# Substitutions in a minibinder against PyrR

The target was PyrR from Bacillota, a bifunctional protein that regulates pyrimidine biosynthesis genes. Its site combined helices, a strand and loops, with nonpolar side chains lying among charged ones.

Target sequence: MQKIKAEIMDEKGMCRATARISYEIVERNHGTANVCIIGIRRRGAVIAARIAEKLADIEGAPVSTGFLDITLYRDDLDAKDGPARAPLGSDIPFEVTGRRVVLVDDVLFTGRSVRAAIDAIMDRGRPERVQLAVLIDRGHRELPISPDFVGKNVPTSQNETVAVRVTEFDGENRVVICENGGKA

Starting 65-residue binder: QHKAFSEYIYELIEKKGLEEEFIKAKDNGTFEEVAEKLELDEERRKMFLAWAKVFVRRYIKKLQQ

The two are predicted to dock like this:
């Protein structure tokens, strides 16, 4: 059972953070002409889609956007147990070679999911660079991985988690800290 | 080879004859109705709704080629 301990962002706060990250992406890359956006399933893919729509509004043109399922790149031996009828792990209908990839996740924690995502991207090609955008950086890194774009830095204790809730999966838009007495 | 999620969605839209409704869904606010008619399971529905606007833009561009 997770108990909500605090609210980090309401819906407007998430929209403002998403918009700011989007403008920072344009600024740091000098536009979006060579940029592609790849979100990590599940909620990172939702955040990626929202960034992509904002980038299209800012730049007046769509940006190459996709999402990645990292199940096959984790240390988890259960990857073969994925649903046989789901043709749906990833959707990246563009080449990453020579592109500026912006990898998107909802929460940065240990960095292990990001490492797995980078492995998956490198199997597809050789990007010019990979940048990292996260809505929340909660600390507790176990790898030398830093985000290039951050919605909010929220240092947490070991017994706290950050939950990014999105309408598509959770019926609401908000970011909360939960006290993690156990797994949900 | 694994089919991309968007290609699965486009094939299903065409199989069920939902092309015009899908293309108009952003303007009409009807993506949830399209998802229901596609009869997607819960996980696929959530991903479809998250990506629907992007998928429509890609689909329209694909038709122009």
């Amino acid at each position: 059972m997770q108990k909500i301990k605090a609210e980090i962002m309401d819906e407007k706060g998430m929209c403002r953070a998403t918009a700011r990250i989007s403008y920072e992406i344009v600024e740091r890359n000098h536009g979006t002409a060579n940029v592609c956006i790849i979100g990590i399933r599940r909620r990172g893919a939702v955040i990626a889609a929202r960034i992509a729509e904002k980038l299209a509004d800012i730049e007046g043109a769509p940006v190459s956007t996709g999402f990645l399922d990292i199940t096959l790149y984790r240390d988890d031996l259960d990857a073969k147990d994925g649903p046989a009828r789901a043709p749906l792990g990833s959707d990246i209908p563009f080449e990453v070679t020579g592109r500026r990839v912006v990898l998107v996740d909802d929460v940065l924690f240990t960095g292990r999911s990001v490492r797995a995502a980078i492995d998956a991207i490198m199997d597809r090609g050789r990007p010019e660079r990979v940048q990292l955008a996260v809505l929340i950086d909660r600390g507790h890194r176990e790898l030398p991985i830093s985000p290039d774009f951050v919605g909010k830095n929220v240092p947490t204790s070991q017994n706290e988690t950050v939950a990014v809730r999105v309408t598509e999966f959770d019926g609401e838009n908000r970011v909360v800290i939960c006290e993690n007495g156990g797994k949900a | 080879q694994h089919k991309a999620f968007s290609e699965y969605i486009y094939e299903l839209i065409e199989k069920k004859g939902l092309e015009e409704e899908f293309i108009k869904a952003k303007d009409n606010g009807t993506f949830e109705e399209v998802a229901e008619k596609l009869e997607l399971d819960e996980e696929r529905r959530k991903m479809f709704l998250a990506w629907a606007k992007v998928f429509v833009r890609r689909y329209i561009k694909k038709l122009q080629q």

The binder met this site with its N-terminal loop and its first and fourth helices. All structures and effects on binding reported here came from computation, not experiment. Each mutant was made from the working design, the best so far, and compared with it.

## Alanine 4 to glutamate, alanine 50 to lysine

The binder's Ala4, in the N-terminal loop, touched target Asp91, while Ala50 in helix 4 touched target Glu168. Changing them to glutamate and lysine was predicted to weaken binding greatly. No reliable pose emerged. Glutamate may have repelled Asp91, but the two effects could not be separated.

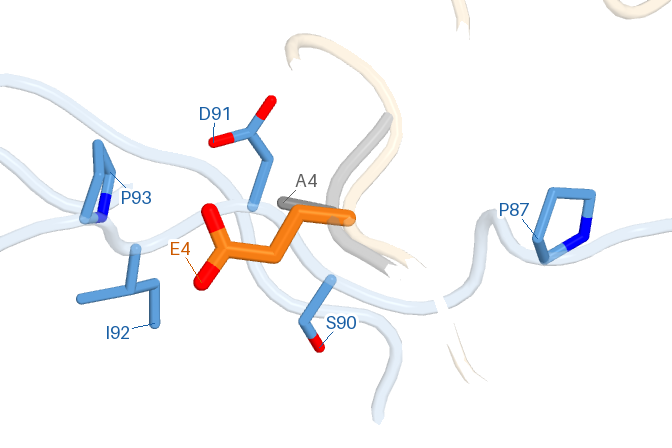
Alanine 4 to glutamate, overlaid on the earlier pose near target Asp91 and Pro93, with the old side chain gray, the new orange and target residues blue. Only one of the repeated predictions is pictured each time, with dashes for its possible hydrogen bonds; the text goes by what most predictions agree on, which may be fewer bonds.

## Arginine 44 to tyrosine, valine 54 to glutamate, arginine 58 to tyrosine

In helix 4, Arg44 rested against target Leu88, and Val54 had no lasting contact. Arg58 formed a salt bridge with target Asp91, hydrogen-bonded to the Thr65 backbone and touched Pro93. The triple mutant ranked far worse and could not be placed confidently. Tyrosine cannot supply that salt bridge, one plausible cause.

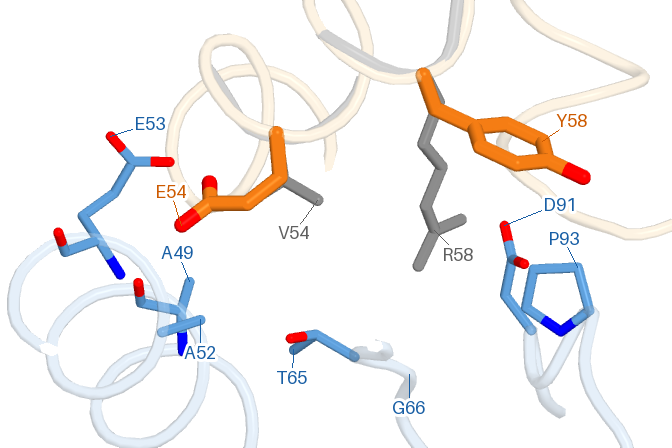
Arginine 58 to tyrosine and valine 54 to glutamate, overlaid on the earlier pose near target Ala49, Thr65 and Asp91.

## Glutamate 43 to lysine, leucine 49 to phenylalanine

The binder's Glu43 paired with target Arg42, whereas its Leu49 only grazed target Glu168. With lysine and phenylalanine in these helix 4 positions, the mutant scored far below the working design. Its pose was uncertain, though reversing a charge beside Arg42 could have turned attraction into repulsion.

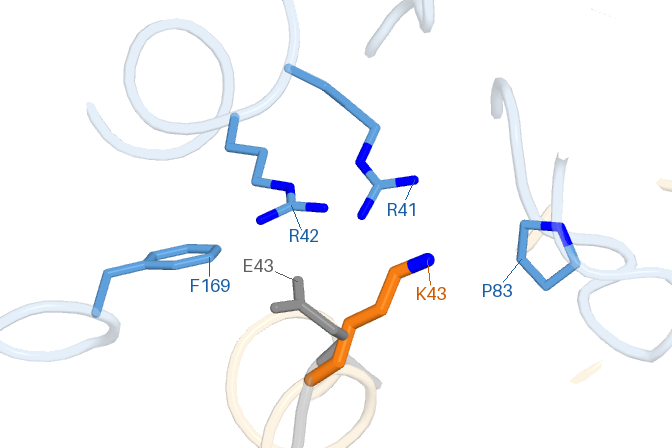
Glutamate 43 to lysine, overlaid on the earlier pose near target Arg41 and Arg42.

## Lysine 3 to glutamine, arginine 44 to lysine, tryptophan 51 to arginine

The binder's Lys3 brushed target Pro87 and Leu88, and Arg44 also met Leu88. Trp51, in helix 4, covered target Ala45, Ala49 and Thr65 through Phe67, hydrogen-bonding to the Ala45 backbone. Predicted affinity was much lower after the three substitutions, with no dependable pose. Arginine on Trp51's largely nonpolar patch was the likeliest problem.

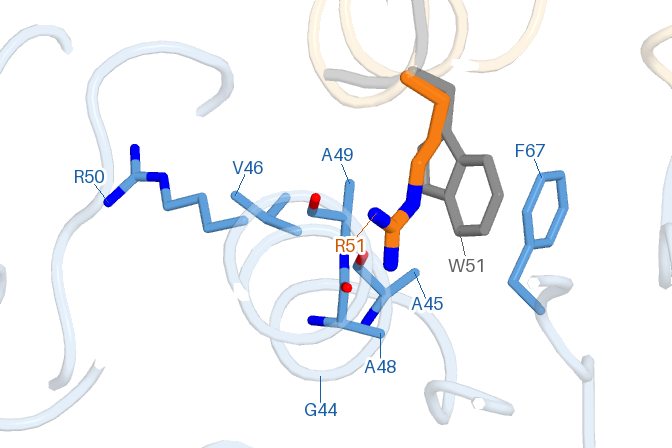
Tryptophan 51 to arginine, overlaid on the earlier pose near target Ala45, Ala49 and Phe67.

## Phenylalanine 5 to leucine, serine 6 to threonine, valine 54 to alanine

In helix 1, Phe5 lay against target Phe67, Leu88 and Asp91, and Ser6 hydrogen-bonded to Asp91. Val54 had no regular partner. This mutant underperformed badly in silico, leaving its placement unresolved. Even these conservative substitutions may have disturbed a close fit, although none was tested alone.

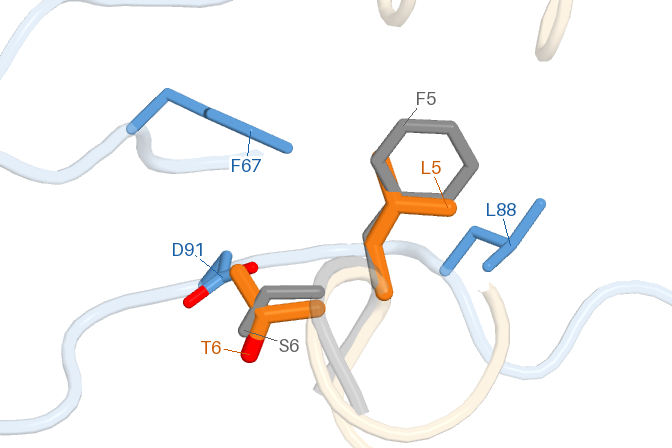
Phenylalanine 5 to leucine and serine 6 to threonine, overlaid on the earlier pose near target Phe67, Leu88 and Asp91.

## Leucine 49 to lysine

The binder's Leu49 made only glancing contact with target Glu168. Replacing it with lysine left the ranking about the same, and the working design stood. The lysine found no stable partner, suggesting a peripheral position. Elsewhere, binder Phe5 gained a backbone hydrogen bond to target Asp91.

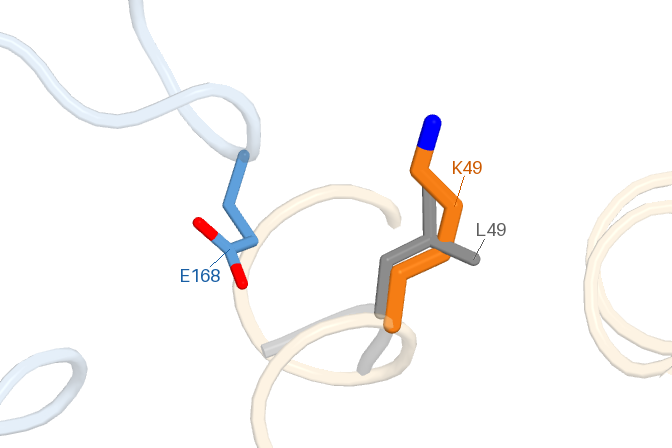
Leucine 49 to lysine, beside target Glu168.

## Alanine 4 to valine, lysine 46 to glutamine, phenylalanine 55 to isoleucine

The binder's Ala4 touched target Asp91. In helix 4, Lys46 lay along target Glu168 and Phe169, and Phe55 skimmed Phe67 and Asp91. The combined substitutions were predicted to weaken binding sharply. Without a trustworthy pose, contacts could not explain the result.

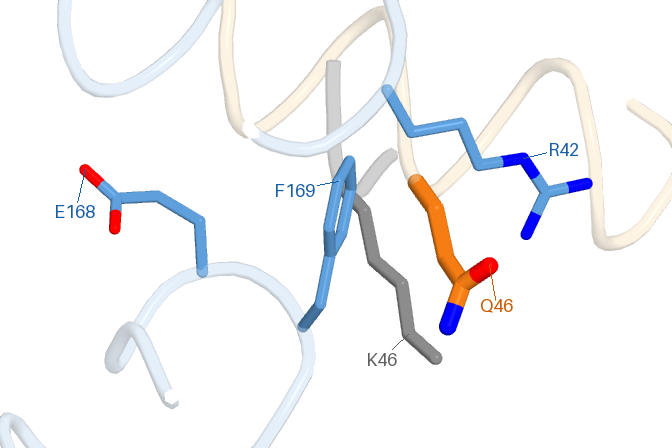
Lysine 46 to glutamine, near target Arg42, Glu168 and Phe169.

## Alanine 4 to leucine, valine 54 to isoleucine

The binder's Ala4 reached only target Asp91, and Val54 made no persistent contact. With leucine and isoleucine there, the mutant ranked far better and became the working design.

Leu4 extended to target Ile92 and Pro93, Ile54 reached target Ala49, and Phe5 gained a backbone hydrogen bond to Asp91. The longer nonpolar side chains probably covered previously unused surface, but their separate contributions were unknown.

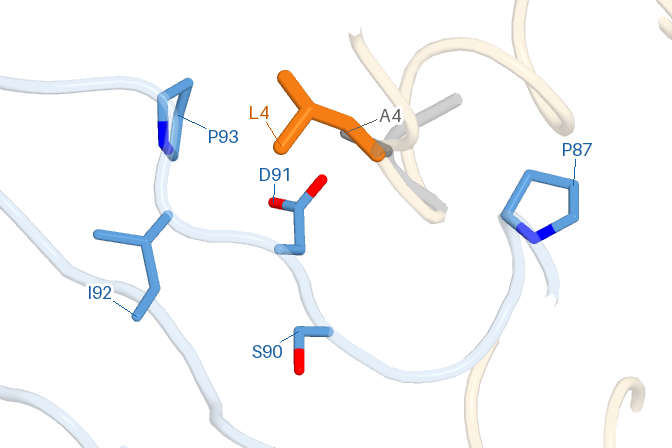
Alanine 4 to leucine, near target Asp91, Ile92 and Pro93.

## Lysine 46 to alanine

The binder's Lys46 now touched target Phe169 and hydrogen-bonded to its backbone. Shortening it to alanine was predicted to strengthen binding, and the substitution was kept.

Ala46 met target Glu168 and Phe169, while binder Met47 gained contact with target Ala45, and binder Ala50 with target Val46. The small side chain may have let helix 4 settle closer, outweighing the lost hydrogen bond.

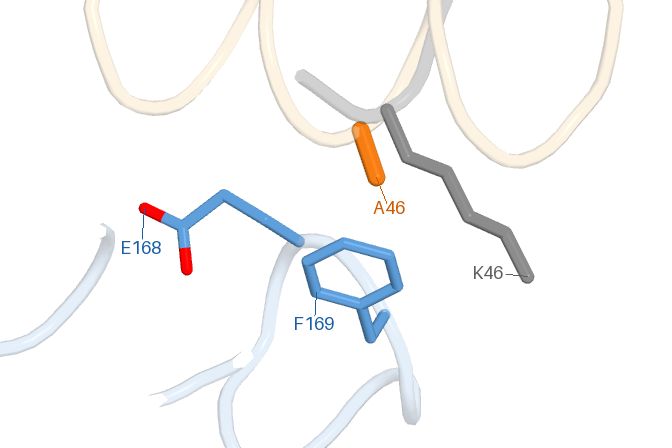
Lysine 46 to alanine, beside target Glu168 and Phe169.

## Tyrosine 10 to phenylalanine, tryptophan 51 to phenylalanine, lysine 61 to glutamate

Neither Tyr10 in helix 1 nor Lys61 in helix 4 regularly touched the target. Trp51 contacted target Ala49 and Thr65 through Phe67, and hydrogen-bonded to the Ala45 backbone. The mutant outperformed the working design in silico, so all three substitutions were carried forward.

Phe51 covered the same patch and Ala45 without that bond, while Phe10 and Glu61 stayed off the interface. Binder Asp41 gained a salt bridge to target Arg85, and binder Arg44 bonded to the target's Ala86 backbone while nearing the like-charged Arg85. Phe5 lost a backbone bond to target Ser90. The smaller ring may have fitted better, but it was not tested alone.

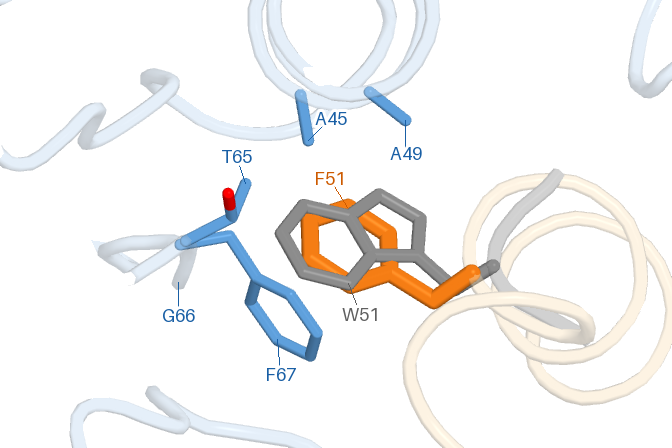
Tryptophan 51 to phenylalanine, near target Ala45, Ala49 and Phe67.

## Alanine 50 to methionine

The binder's Ala50 sat against target Val46 and Glu168. With methionine there, predicted affinity was far lower.

Met50 additionally reached target Arg41, Ala45, Phe67 and Phe169. However, binder Glu43 lost its packing against target Arg42, and binder Asp41 its salt bridge. The extra bulk probably displaced the helix, so a residue with more contacts need not improve an interface.

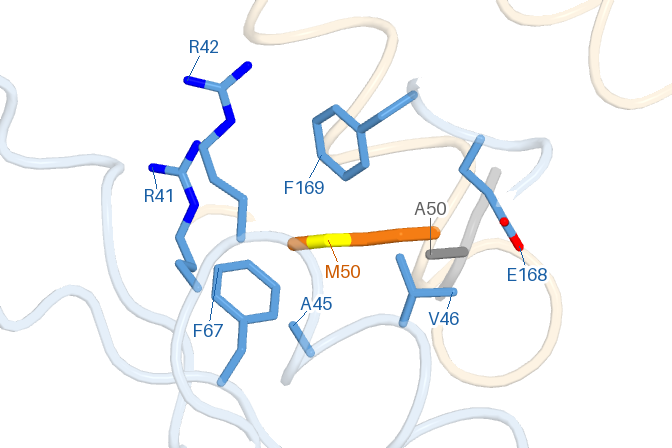
Alanine 50 to methionine, among target Ala45, Val46, Phe67 and Phe169.

## Alanine 50 to lysine

The same binder alanine, touching target Val46 and Glu168, was changed to lysine. The mutant scored far below the working design.

Lys50 formed salt bridges with target Glu53 and Glu168, but approached the positive target Arg50 and left Val46. The binder's bonds to target Arg85 and Ala86 disappeared. Since methionine had also fared poorly, limited room seemed a better explanation than charge alone.

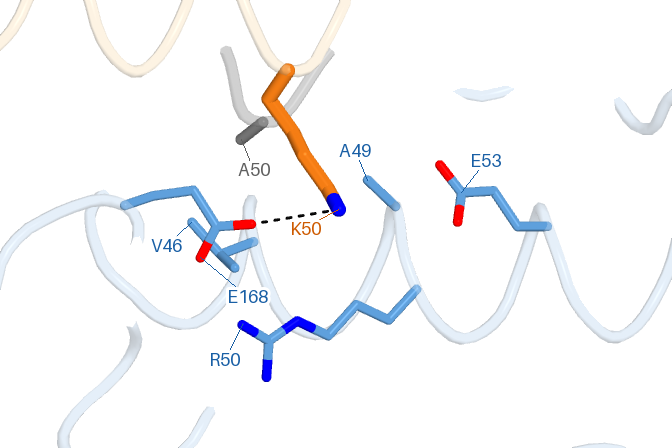
Alanine 50 to lysine, near target Arg50, Glu53 and Glu168.

## Phenylalanine 5 to tryptophan, aspartate 41 to glutamate, phenylalanine 51 to isoleucine

The binder's Phe5 contacted target Phe67, Leu88 and Asp91, and its loop residue Asp41 paired with target Arg85. Phe51 spanned target Ala45, Ala49 and Thr65 through Phe67. Together the substitutions ranked far worse.

Trp5 preserved the old contacts, but Glu41 lost the salt bridge and Ile51 retained only Phe67. Binder Met47 also left target Leu88. Losing the broad ring at position 51 was a likely contributor.

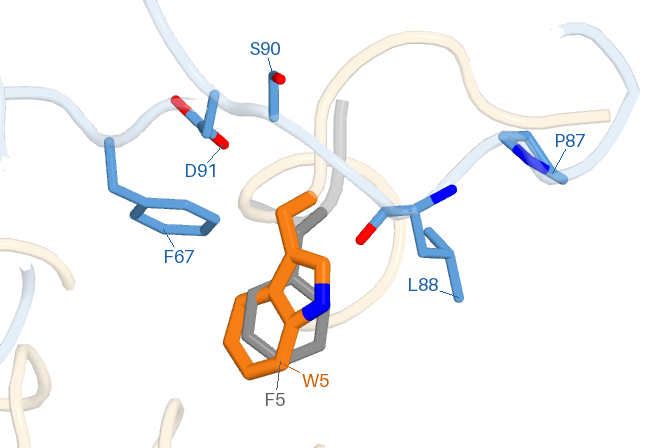
Phenylalanine 5 to tryptophan, near target Phe67, Leu88 and Asp91.

## Methionine 47 to isoleucine, arginine 57 to lysine

In helix 4, Met47 nestled among target Ala45, Phe67, Leu88 and Phe169, and Arg57 touched target Pro62. Isoleucine and lysine left predicted affinity essentially unchanged and were not retained.

Ile47 kept both phenylalanine contacts, which may have been sufficient, and Lys57 still reached Pro62. The binder's bonds to target Arg85 and Ala86 were lost, while Phe5 regained its bond to target Ser90.

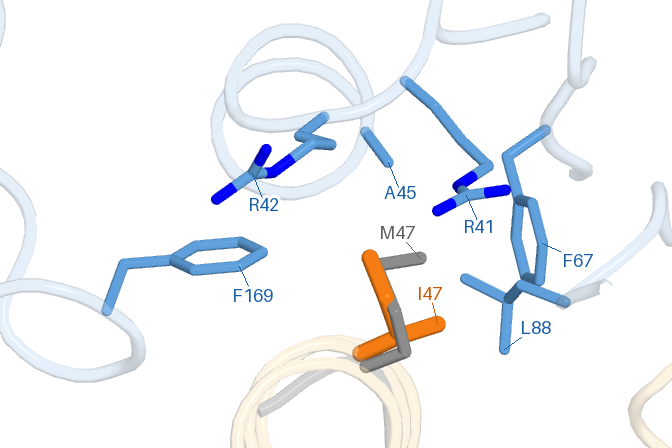
Methionine 47 to isoleucine, near target Phe67, Leu88 and Phe169.

## Arginine 44 to glutamate, methionine 47 to lysine, arginine 58 to leucine

The binder's Arg44 lay by target Arg85, Ala86 and Leu88, and Met47 occupied the nonpolar patch around target Phe67 and Phe169. Arg58 engaged target Thr65, Asp91 and Pro93. The triple mutant underperformed severely in silico and had no convincing pose. Burying a lysine or removing Arg58's polar bonds could each have been costly.

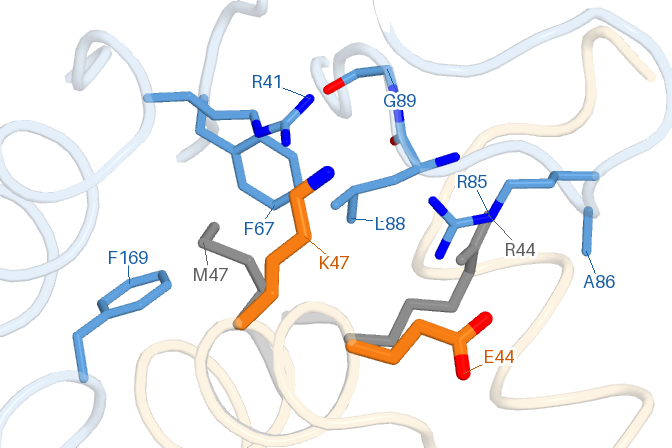
Methionine 47 to lysine and arginine 44 to glutamate, overlaid on the earlier pose near target Phe67, Arg85 and Leu88.

## Phenylalanine 5 to lysine, phenylalanine 51 to tyrosine

Both binder rings touched target Phe67, with Phe5 also against target Leu88 and Phe51 against target Ala45 and Ala49. Lysine and tyrosine in their places were predicted to weaken binding greatly.

Lys5 kept both neighbours and hydrogen-bonded to the Leu88 backbone, while Tyr51 added backbone bonds to target Ala45 and Gly66. Binder Leu4 lost target Pro93, and Asp41 lost its salt bridge. The new bonds perhaps failed to repay the cost of removing polar groups from water.

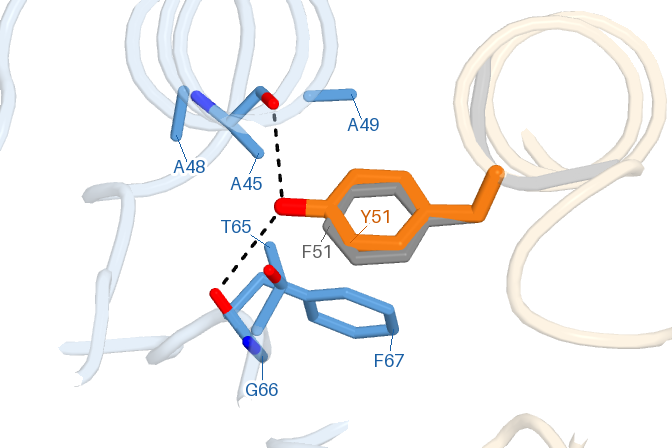
Phenylalanine 51 to tyrosine, near target Ala45, Gly66 and Phe67.

## Glutamine 1 to tyrosine, leucine 4 to arginine

In the binder's N-terminal loop, Gln1 had no lasting contact and Leu4 touched target Asp91 and Pro93. The mutant scored level with the working design, which was retained. Tyr1 remained unengaged, and Arg4 kept both contacts. Its long hydrocarbon stem apparently stood in for leucine.

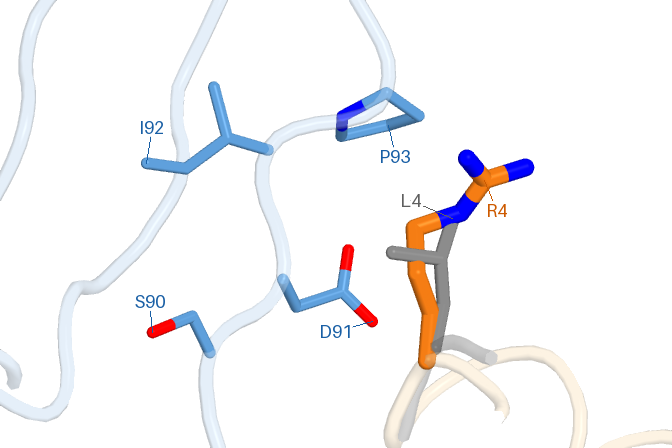
Leucine 4 to arginine, near target Asp91 and Pro93.

## Arginine 44 to glutamate

The binder's Arg44 touched target Leu88, hydrogen-bonded to the Ala86 backbone and lay near the like-charged Arg85. Glutamate alone ranked about the same and was not adopted.

Glu44 kept only Leu88, and binder Asp41 lost its salt bridge. Relieved repulsion may have offset the lost bonds. This result pointed to positions 47 and 58 as the trouble in the earlier triple mutant containing Glu44.

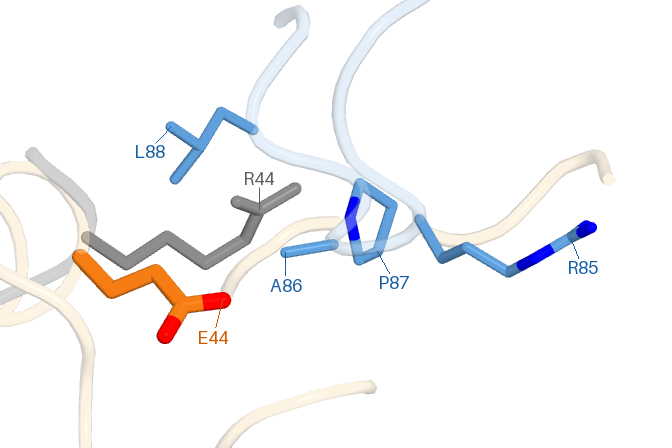
Arginine 44 to glutamate, near target Arg85, Ala86 and Leu88.

## What the predictions favored

The best design carried Leu4, Phe10, Ala46, Phe51, Ile54 and Glu61. It ranked far better than the start, with a confidently modelled interface.

Final sequence: QHKLFSEYIFELIEKKGLEEEFIKAKDNGTFEEVAEKLELDEERRAMFLAFAKIFVRRYIEKLQQ

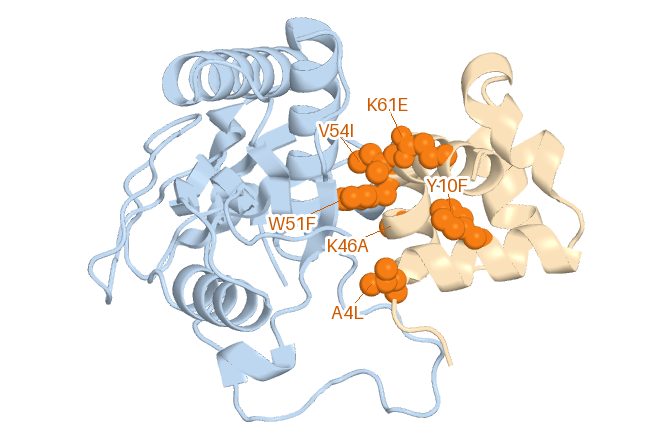
The final complex, with the target pale blue, the binder pale orange and side chains differing from the start as orange spheres.

The predictions favored a nonpolar core around target Phe67, with phenylalanine at binder positions 5 and 51 and methionine or isoleucine at 47. Alanine suited positions 46 and 50, facing the target's Glu168 region. A long side chain at position 4, reaching target Pro93, and isoleucine at 54, reaching target Ala49, were favored as a pair.

Around this core, the best models kept binder Ser6 and Arg58 bonded to target Asp91, and binder Glu43 paired with target Arg41 and Arg42, although these positions were only changed in combinations. Binder positions 44 and 49 tolerated a change of charge, and the salt bridge to target Arg85 appeared dispensable.

The clearest thing to avoid was bulk at position 50. Mutants that put charge into the core or removed the ring at position 51 also ranked far worse, and added hydrogen bonds or salt bridges did not guarantee stronger predicted binding.